Designing a nanobody against a phage tail assembly protein

How can a binder cover the hydrophobic parts of a surface while accommodating the charged side chains among them? That is the problem at this largely helical site on a phage tail assembly protein from Hyphomicrobiales, where methionine, leucine and isoleucine lie beside many acidic groups and several basic ones.

Target sequence: MTDIRKQVKHTLIEPVVIEGRTVSELVFRRIKGKDIRDMEREDSDLDKTAFMVCRLSGMPPELFDEMDAEDIEAVGKIIEGFMGRKSRRRA

Starting nanobody (VHH): QLQLVESGGGLVQAGGSLRLSCTASGSTNSMGWFRQGPGKEREFVAVIDSSGSRAYYVDSVKGRFTISRDNAKNTLYLQMNSLKSEDTAVYYCAAGGALLFSFDYWGKGTRVTVSS

Here is the predicted structure of the unmutated complex.
Amino acid sequence: MTDIRKQVKHTLIEPVVIEGRTVSELVFRRIKGKDIRDMEREDSDLDKTAFMVCRLSGMPPELFDEMDAEDIEAVGKIIEGFMGRKSRRRA
Amino acid sequence: QLQLVESGGGLVQAGGSLRLSCTASGSTNSMGWFRQGPGKEREFVAVIDSSGSRAYYVDSVKGRFTISRDNAKNTLYLQMNSLKSEDTAVYYCAAGGALLFSFDYWGKGTRVTVSS
């Protein structure tokens, strides 16, 4: 049974082990205004990204620290899409 | 707004080294290098946080490339060692965004060609 709420899945290029469990897929719920407000408490774009990856996937903070960089890049695009970010006006 | 100017590209034999530089017109948060090979989509190469203490690399360059920054000069570097023909690409400097890897400002690129 598929939940009609939109969630986005990402298959990890490099599975991670979190507390003895192998994680091969992240499932991100839709972003909410509270998530954005809470993210803004972080000072850097790195910490904002780590916050949002873990918040929306429901995973502990250690997830981000163990993720492959290509997975972080891919997930960053997913989160950017939720936030409605596009390339700013381009030539 | 933030302007980024790359330099250091050129022709090099496989196994050789190059160092790319990118000068930013002002201070910024994370900075990164991306590349686009012939007929390929632009791909992430390396990203470094604002302090210069945390760096992220695509798997194919780990151990061969080193990203660094000199915040006093607003300059980003990419030291590329043990170059392979697959590293042939236009390399772009990127900076200034809300999230890591999601950069708003991009340089024009510097071309790197690795000959066999």

All structures and binding effects here are computed predictions, and none is an experimental measurement. Residues are numbered sequentially along each chain, without an antibody numbering scheme. Every swap is made in the nanobody, and each mutant is compared with the parent sequence, meaning the best design so far.

Mutant 1. How would you characterise the binding outcome of tyrosine in place of Ser30? Result: Greatly impaired binding is predicted. Ser30 hydrogen-bonds to the target's Asp45 through both backbone and side chain, whereas the tyrosine mutant has no reliable bound arrangement. The ring probably holds its hydroxyl too far out to copy serine.

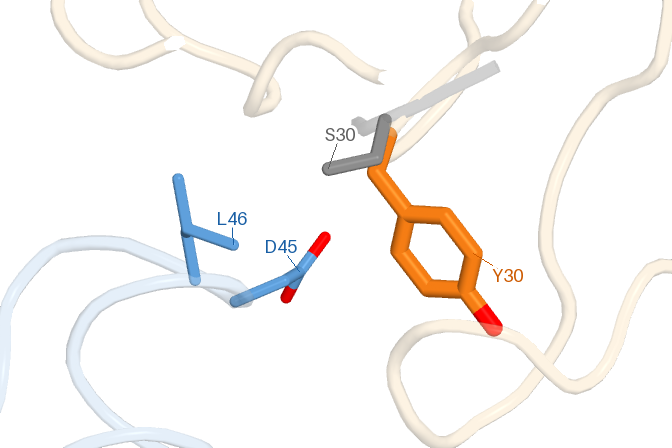
Tyrosine in place of Ser30 is shown near target Asp45 and Leu46, with the old side chain gray, the new one orange and target residues blue. The close-ups each come from a single predicted structure, whose polar contacts are dashed; the text counts only contacts that most of the models share.

Mutant 2. What is the expected affinity change with leucine in place of Ala98? Result: An increase. Alanine only grazes the target's Asp45, Lys48 and Arg85, while leucine rests against Met39, Lys48 and Met83. The longer side chain seems to reach a hydrophobic patch formed by the methionines and lysine's hydrocarbon stem. Leu98 joins the parent sequence.

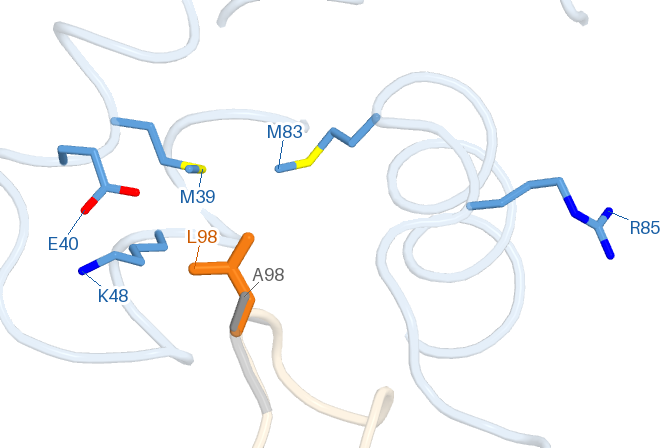
Leucine in place of Ala98 is shown with target Met39, Lys48 and Met83.

Mutant 3. Does methionine in place of Leu99, with aspartate in place of Tyr105, improve binding? Result: No, predicted binding is much worse. Leu99 nestles against the target's Lys48, Thr49, Ile79 and Met83, while Tyr105 makes no lasting contact. The mutant cannot be placed with confidence. Losing leucine's branched shape may matter, but either swap could be responsible.

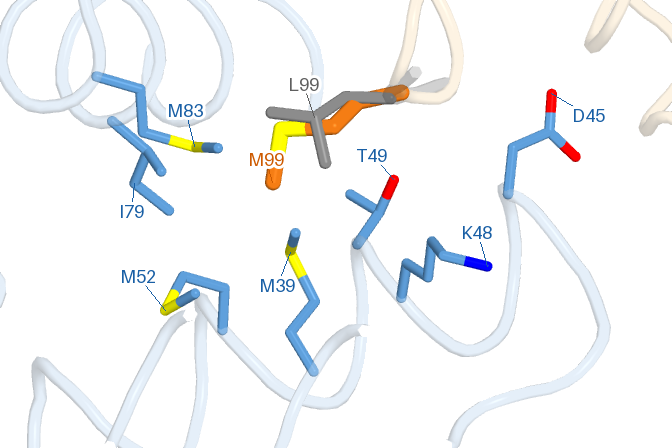
Methionine in place of Leu99 is shown with target Lys48, Thr49, Ile79 and Met83.

Mutant 4. How does binding fare with glycine in place of Asn29 and phenylalanine in place of Leu100? Result: It is greatly impaired in the model. Glycine loses most of asparagine's contact with the target's Asp45. Phe100 keeps leucine's contacts with target Leu46 and Thr49, adding packing and a backbone hydrogen bond with Asp45. Elsewhere, the binder's Lys62 loses its salt bridge to target Asp68, and the binder's Asp104 approaches the like-charged target Glu80. These costs may outweigh the gains, though neither swap can be singled out.

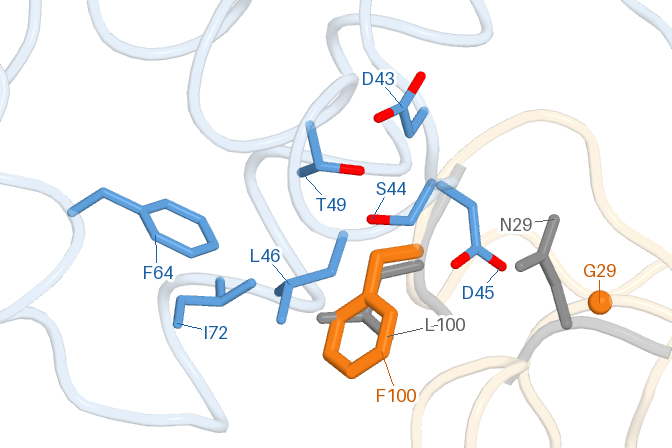
Glycine in place of Asn29 and phenylalanine in place of Leu100 are shown with target Asp45, Leu46 and Thr49.

Mutant 5. What affinity change is expected with histidine in place of Asn29? Result: A large decrease. Asn29 lies against the target's Asp45, and with histidine no dependable complex emerges. That contact alone does not explain so large a loss.

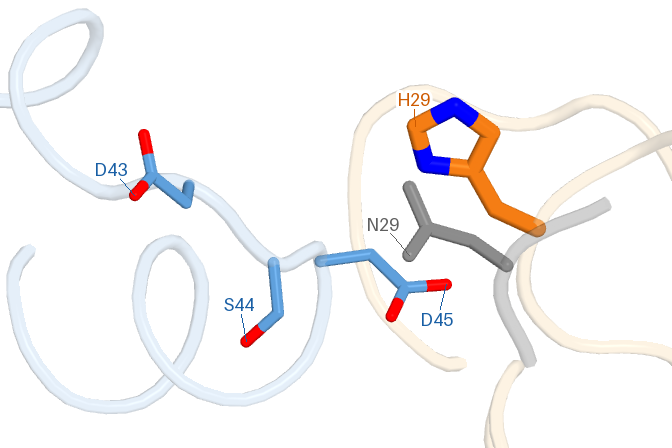
Histidine in place of Asn29 is shown with target Asp43, Ser44 and Asp45.

Mutant 6. Does aspartate in place of Leu98 improve binding? Result: No, it makes predicted binding worse. Aspartate gives up the target's Met39 and Met83 and only brushes Asp45 and Lys48, suggesting that a short, charged group suits this patch poorly. The binder's Lys62 again loses its salt bridge, and its Asp104 nears target Glu80.

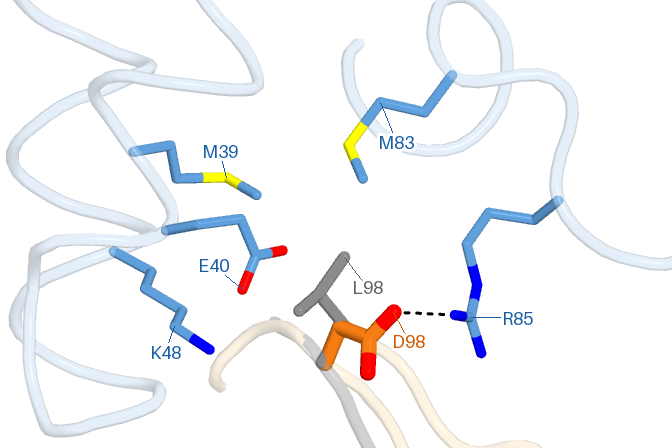
Aspartate in place of Leu98 is shown with target Met39, Lys48 and Met83.

Mutant 7. What is the binding outcome of lysine in place of Ser102? Result: Severely impaired binding is predicted. Serine hydrogen-bonds to the target's Glu80, while the lysine mutant finds no convincing position. An opposite charge is apparently insufficient, perhaps because lysine's length places it badly.

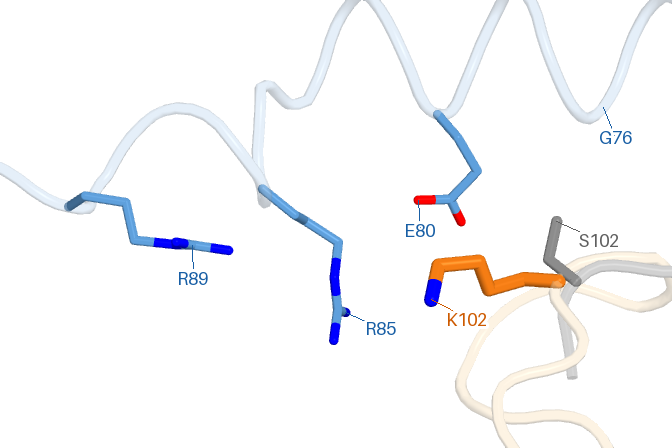
Lysine in place of Ser102 is shown with target Gly76, Glu80, Arg85 and Arg89.

Mutant 8. How is affinity expected to change with alanine in place of Gly97 and isoleucine in place of Asp104? Result: It falls sharply. In this parent sequence, Gly97 skims the target's Asp45 and Asp104 has no steady partner. The mutant's placement is uncertain, and these sparse contacts offer no explanation, although either swap might reshape the loop.

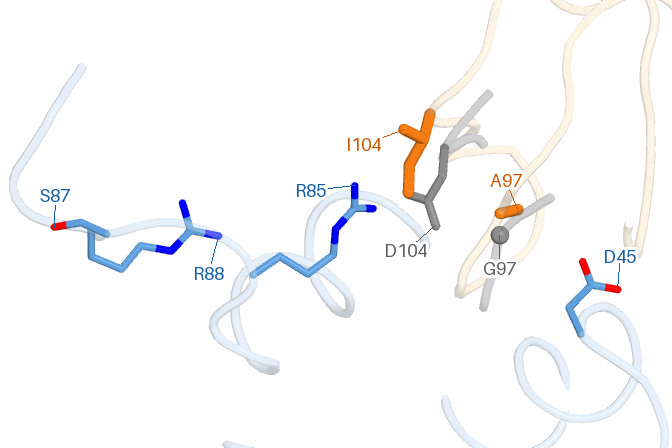
Alanine in place of Gly97 and isoleucine in place of Asp104 are shown with target Asp45, Arg85 and Arg88.

Mutant 9. Does histidine in place of Asn29, with lysine in place of Arg54, improve binding? Result: Yes, according to the prediction. Asparagine's packing against target Asp45 gives way to light histidine contacts with Asp43, Ser44 and Asp45, and lysine touches target Leu46 less than arginine does. Looser contacts do not explain the gain. Since His29 alone fares badly, Lys54 makes the difference in this pairing, though its effect by itself is unknown. Both swaps enter the parent sequence.

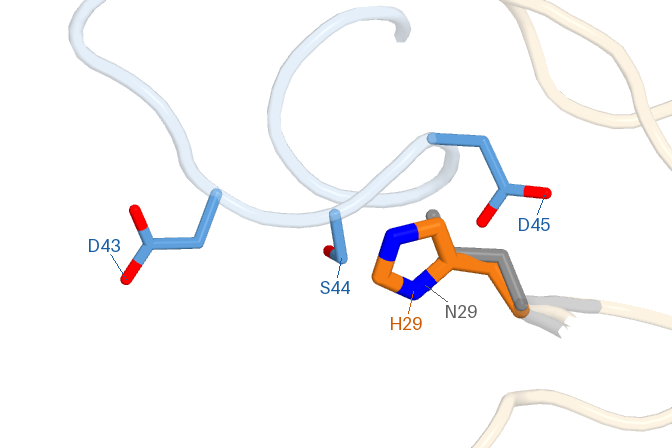
Histidine in place of Asn29 is shown beside target Asp43, Ser44 and Asp45.

Mutant 10. How would you characterise binding with phenylalanine in place of Leu98? Result: Modelled binding is greatly impaired. Leucine fits against the target's Met39, Lys48 and Met83, but phenylalanine yields no trustworthy complex. Hydrophobicity alone seems inadequate here, as the rigid ring may be too bulky.

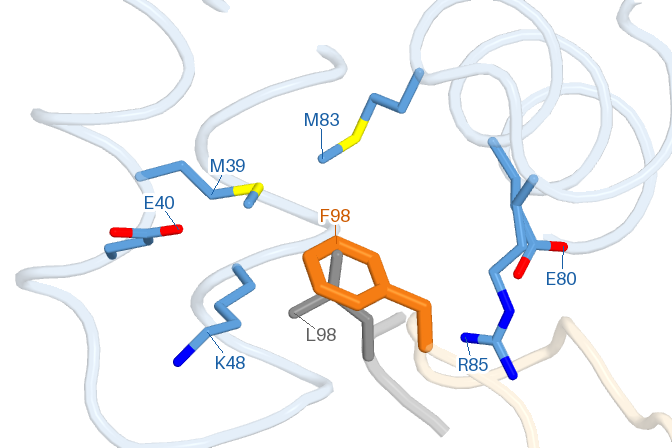
Phenylalanine in place of Leu98 is shown with target Met39, Lys48 and Met83.

Mutant 11. What is the expected affinity change with asparagine in place of Ser102? Result: A large decrease. Asparagine could in principle replace serine's hydrogen bond to target Glu80, yet no clear binding mode appears. Its amide may have an unsuitable geometry.

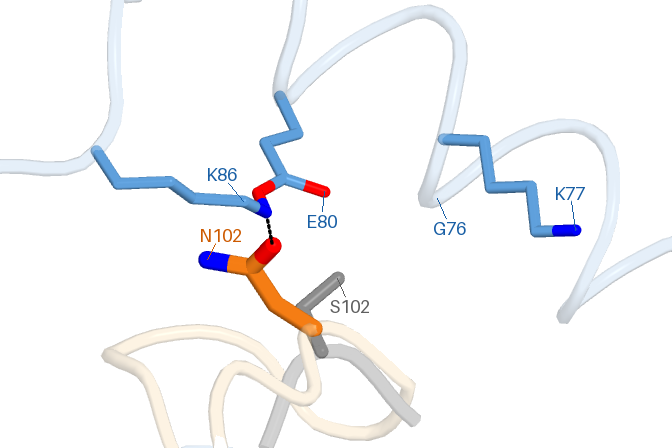
Asparagine in place of Ser102 is shown with target Gly76, Lys77 and Glu80.

Mutant 12. Does histidine in place of Ser102 improve binding? Result: Yes, predicted binding improves. Histidine keeps the hydrogen bond to the target's Glu80, adds others to the backbone of Glu73 and Lys77, and lies against these residues and Gly76. The binder's Phe101 also gains contact with target Ala69. A flat, polar ring plausibly fits where glycine leaves the helix exposed, in a way that lysine and asparagine cannot. His102 is carried forward.

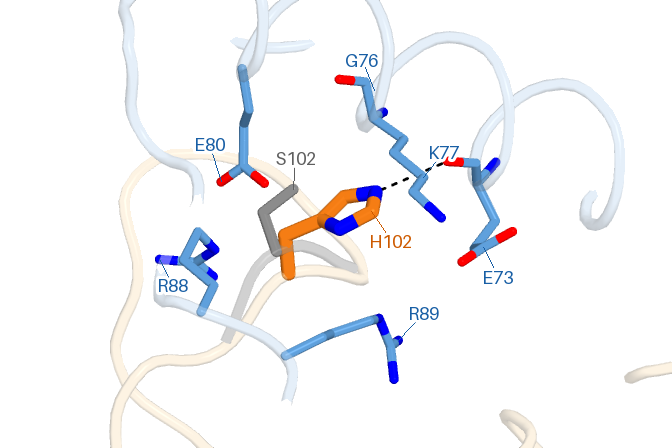
Histidine in place of Ser102 is shown with target Glu73, Gly76, Lys77 and Glu80.

Mutant 13. What is the binding outcome of asparagine in place of Ser30 and glycine in place of His102? Result: Greatly impaired binding is predicted. The swaps remove both the hydroxyl that bonds to target Asp45 and the ring that lies along the target helix, leaving no well-defined complex. Their separate costs are unknown.

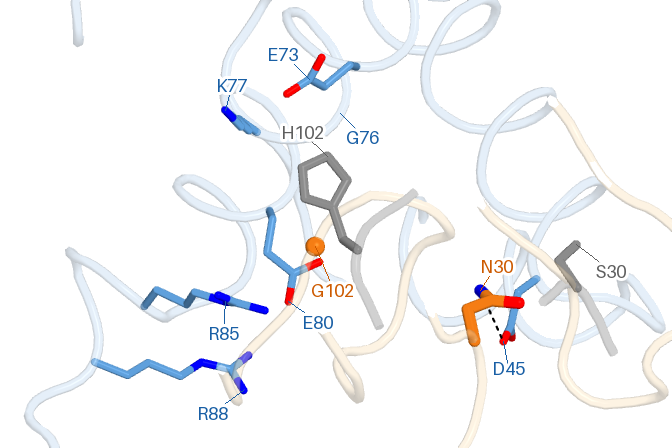
Asparagine in place of Ser30 and glycine in place of His102 are shown with target Asp45, Glu73, Lys77 and Glu80.

Mutant 14. What affinity change is expected with histidine in place of Phe101? Result: A steep decrease. Phenylalanine covers the target's Ala69, Ile72 and Glu73, whereas the histidine mutant cannot be positioned reliably. A smaller, more polar ring probably matches the nonpolar part of this surface poorly.

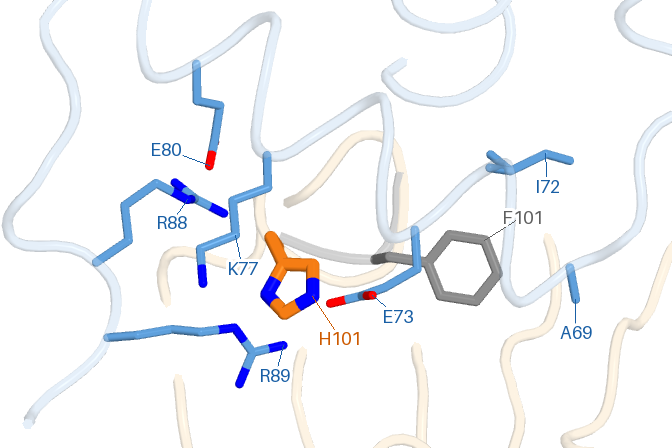
Histidine in place of Phe101 is overlaid on the parent's pose near target Ala69, Ile72 and Glu73.

Mutant 15. Does lysine in place of Phe101 improve binding? Result: No, computed binding is far worse. Without the ring against target Ala69, Ile72 and Glu73, no credible arrangement is found. Nonpolar packing seems to matter more than a possible charge pair with Glu73.

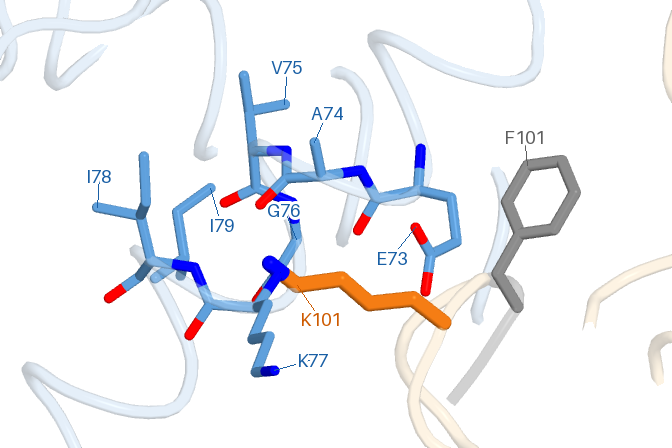
Lysine in place of Phe101 is overlaid on the parent's pose near target Glu73, Gly76 and Lys77.

Mutant 16. How does binding fare with lysine in place of Ser30? Result: It is predicted to be severely impaired. Serine's hydrogen bonds to target Asp45 give way to an uncertain placement, despite lysine's complementary charge. As with tyrosine, the side chain is probably too large.

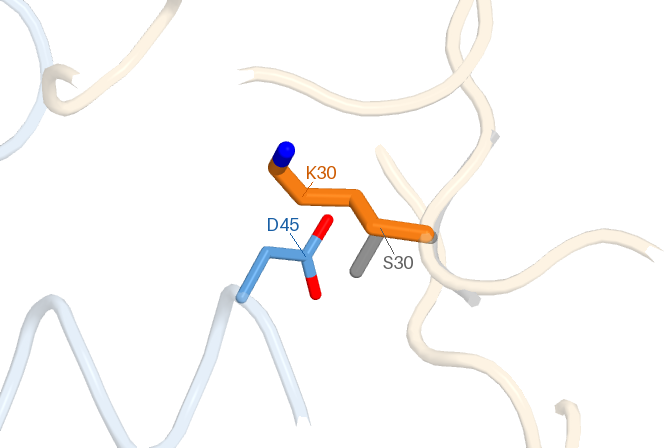
Lysine in place of Ser30 is overlaid on the parent's pose near target Asp45.

Mutant 17. What is the expected affinity change with serine in place of Leu99 and glutamine in place of Phe101? Result: A large decrease. Leu99 contacts the target's Lys48, Thr49, Gly76 and Ile79, and Phe101 meets target Ala69, Ile72 and Glu73. With both made polar, the model settles on no firm complex. Lost hydrophobic packing is the likely cause, though the blame cannot be divided.

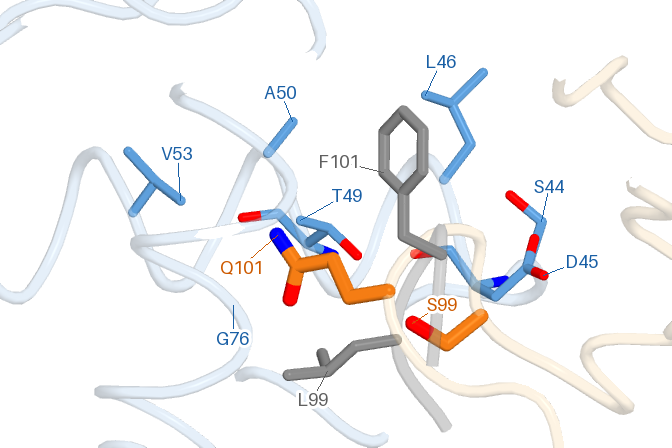
Serine in place of Leu99 and glutamine in place of Phe101 are overlaid on the parent's pose near target Leu46, Thr49 and Gly76.

The best design overall is mutant 12, which carries His29, Lys54, Leu98 and His102. It is predicted to bind far better than the starting nanobody, and its interface is modelled with confidence.

Final sequence: QLQLVESGGGLVQAGGSLRLSCTASGSTHSMGWFRQGPGKEREFVAVIDSSGSKAYYVDSVKGRFTISRDNAKNTLYLQMNSLKSEDTAVYYCAAGGLLLFHFDYWGKGTRVTVSS

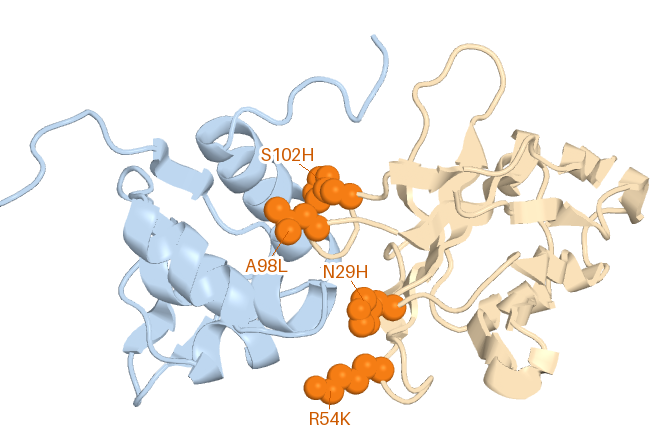
The final complex is shown with the target pale blue, the binder pale orange and side chains that differ from the start as orange spheres.

What does this target want from a binder? The predictions favor a hydrophobic run at binder positions 98 to 101: a medium-sized aliphatic side chain at 98 for the target's methionines, leucine at 99 by target Ile79, leucine at 100 by target Leu46 and Thr49, and phenylalanine at 101 over target Ala69 and Ile72. Around this core they favor closely fitted hydrogen bonds, from a small serine at 30 to target Asp45 and from histidine at 102 to target Glu80 and the nearby helix backbone.

In the final model, the binder's Phe44, Tyr56 and Val58 add packing around target Ala69 and Glu70, while its Lys62 and Asp104 form salt bridges with target Asp68 and Arg85, respectively. The binder's His29 bonds to the backbone of target Asp43, but is favored only alongside Lys54. The predictions argue against polar side chains in the hydrophobic run, an aromatic ring at 98, extra bulk at 30, and lysine at 30, 101 or 102, even with acidic target residues close by.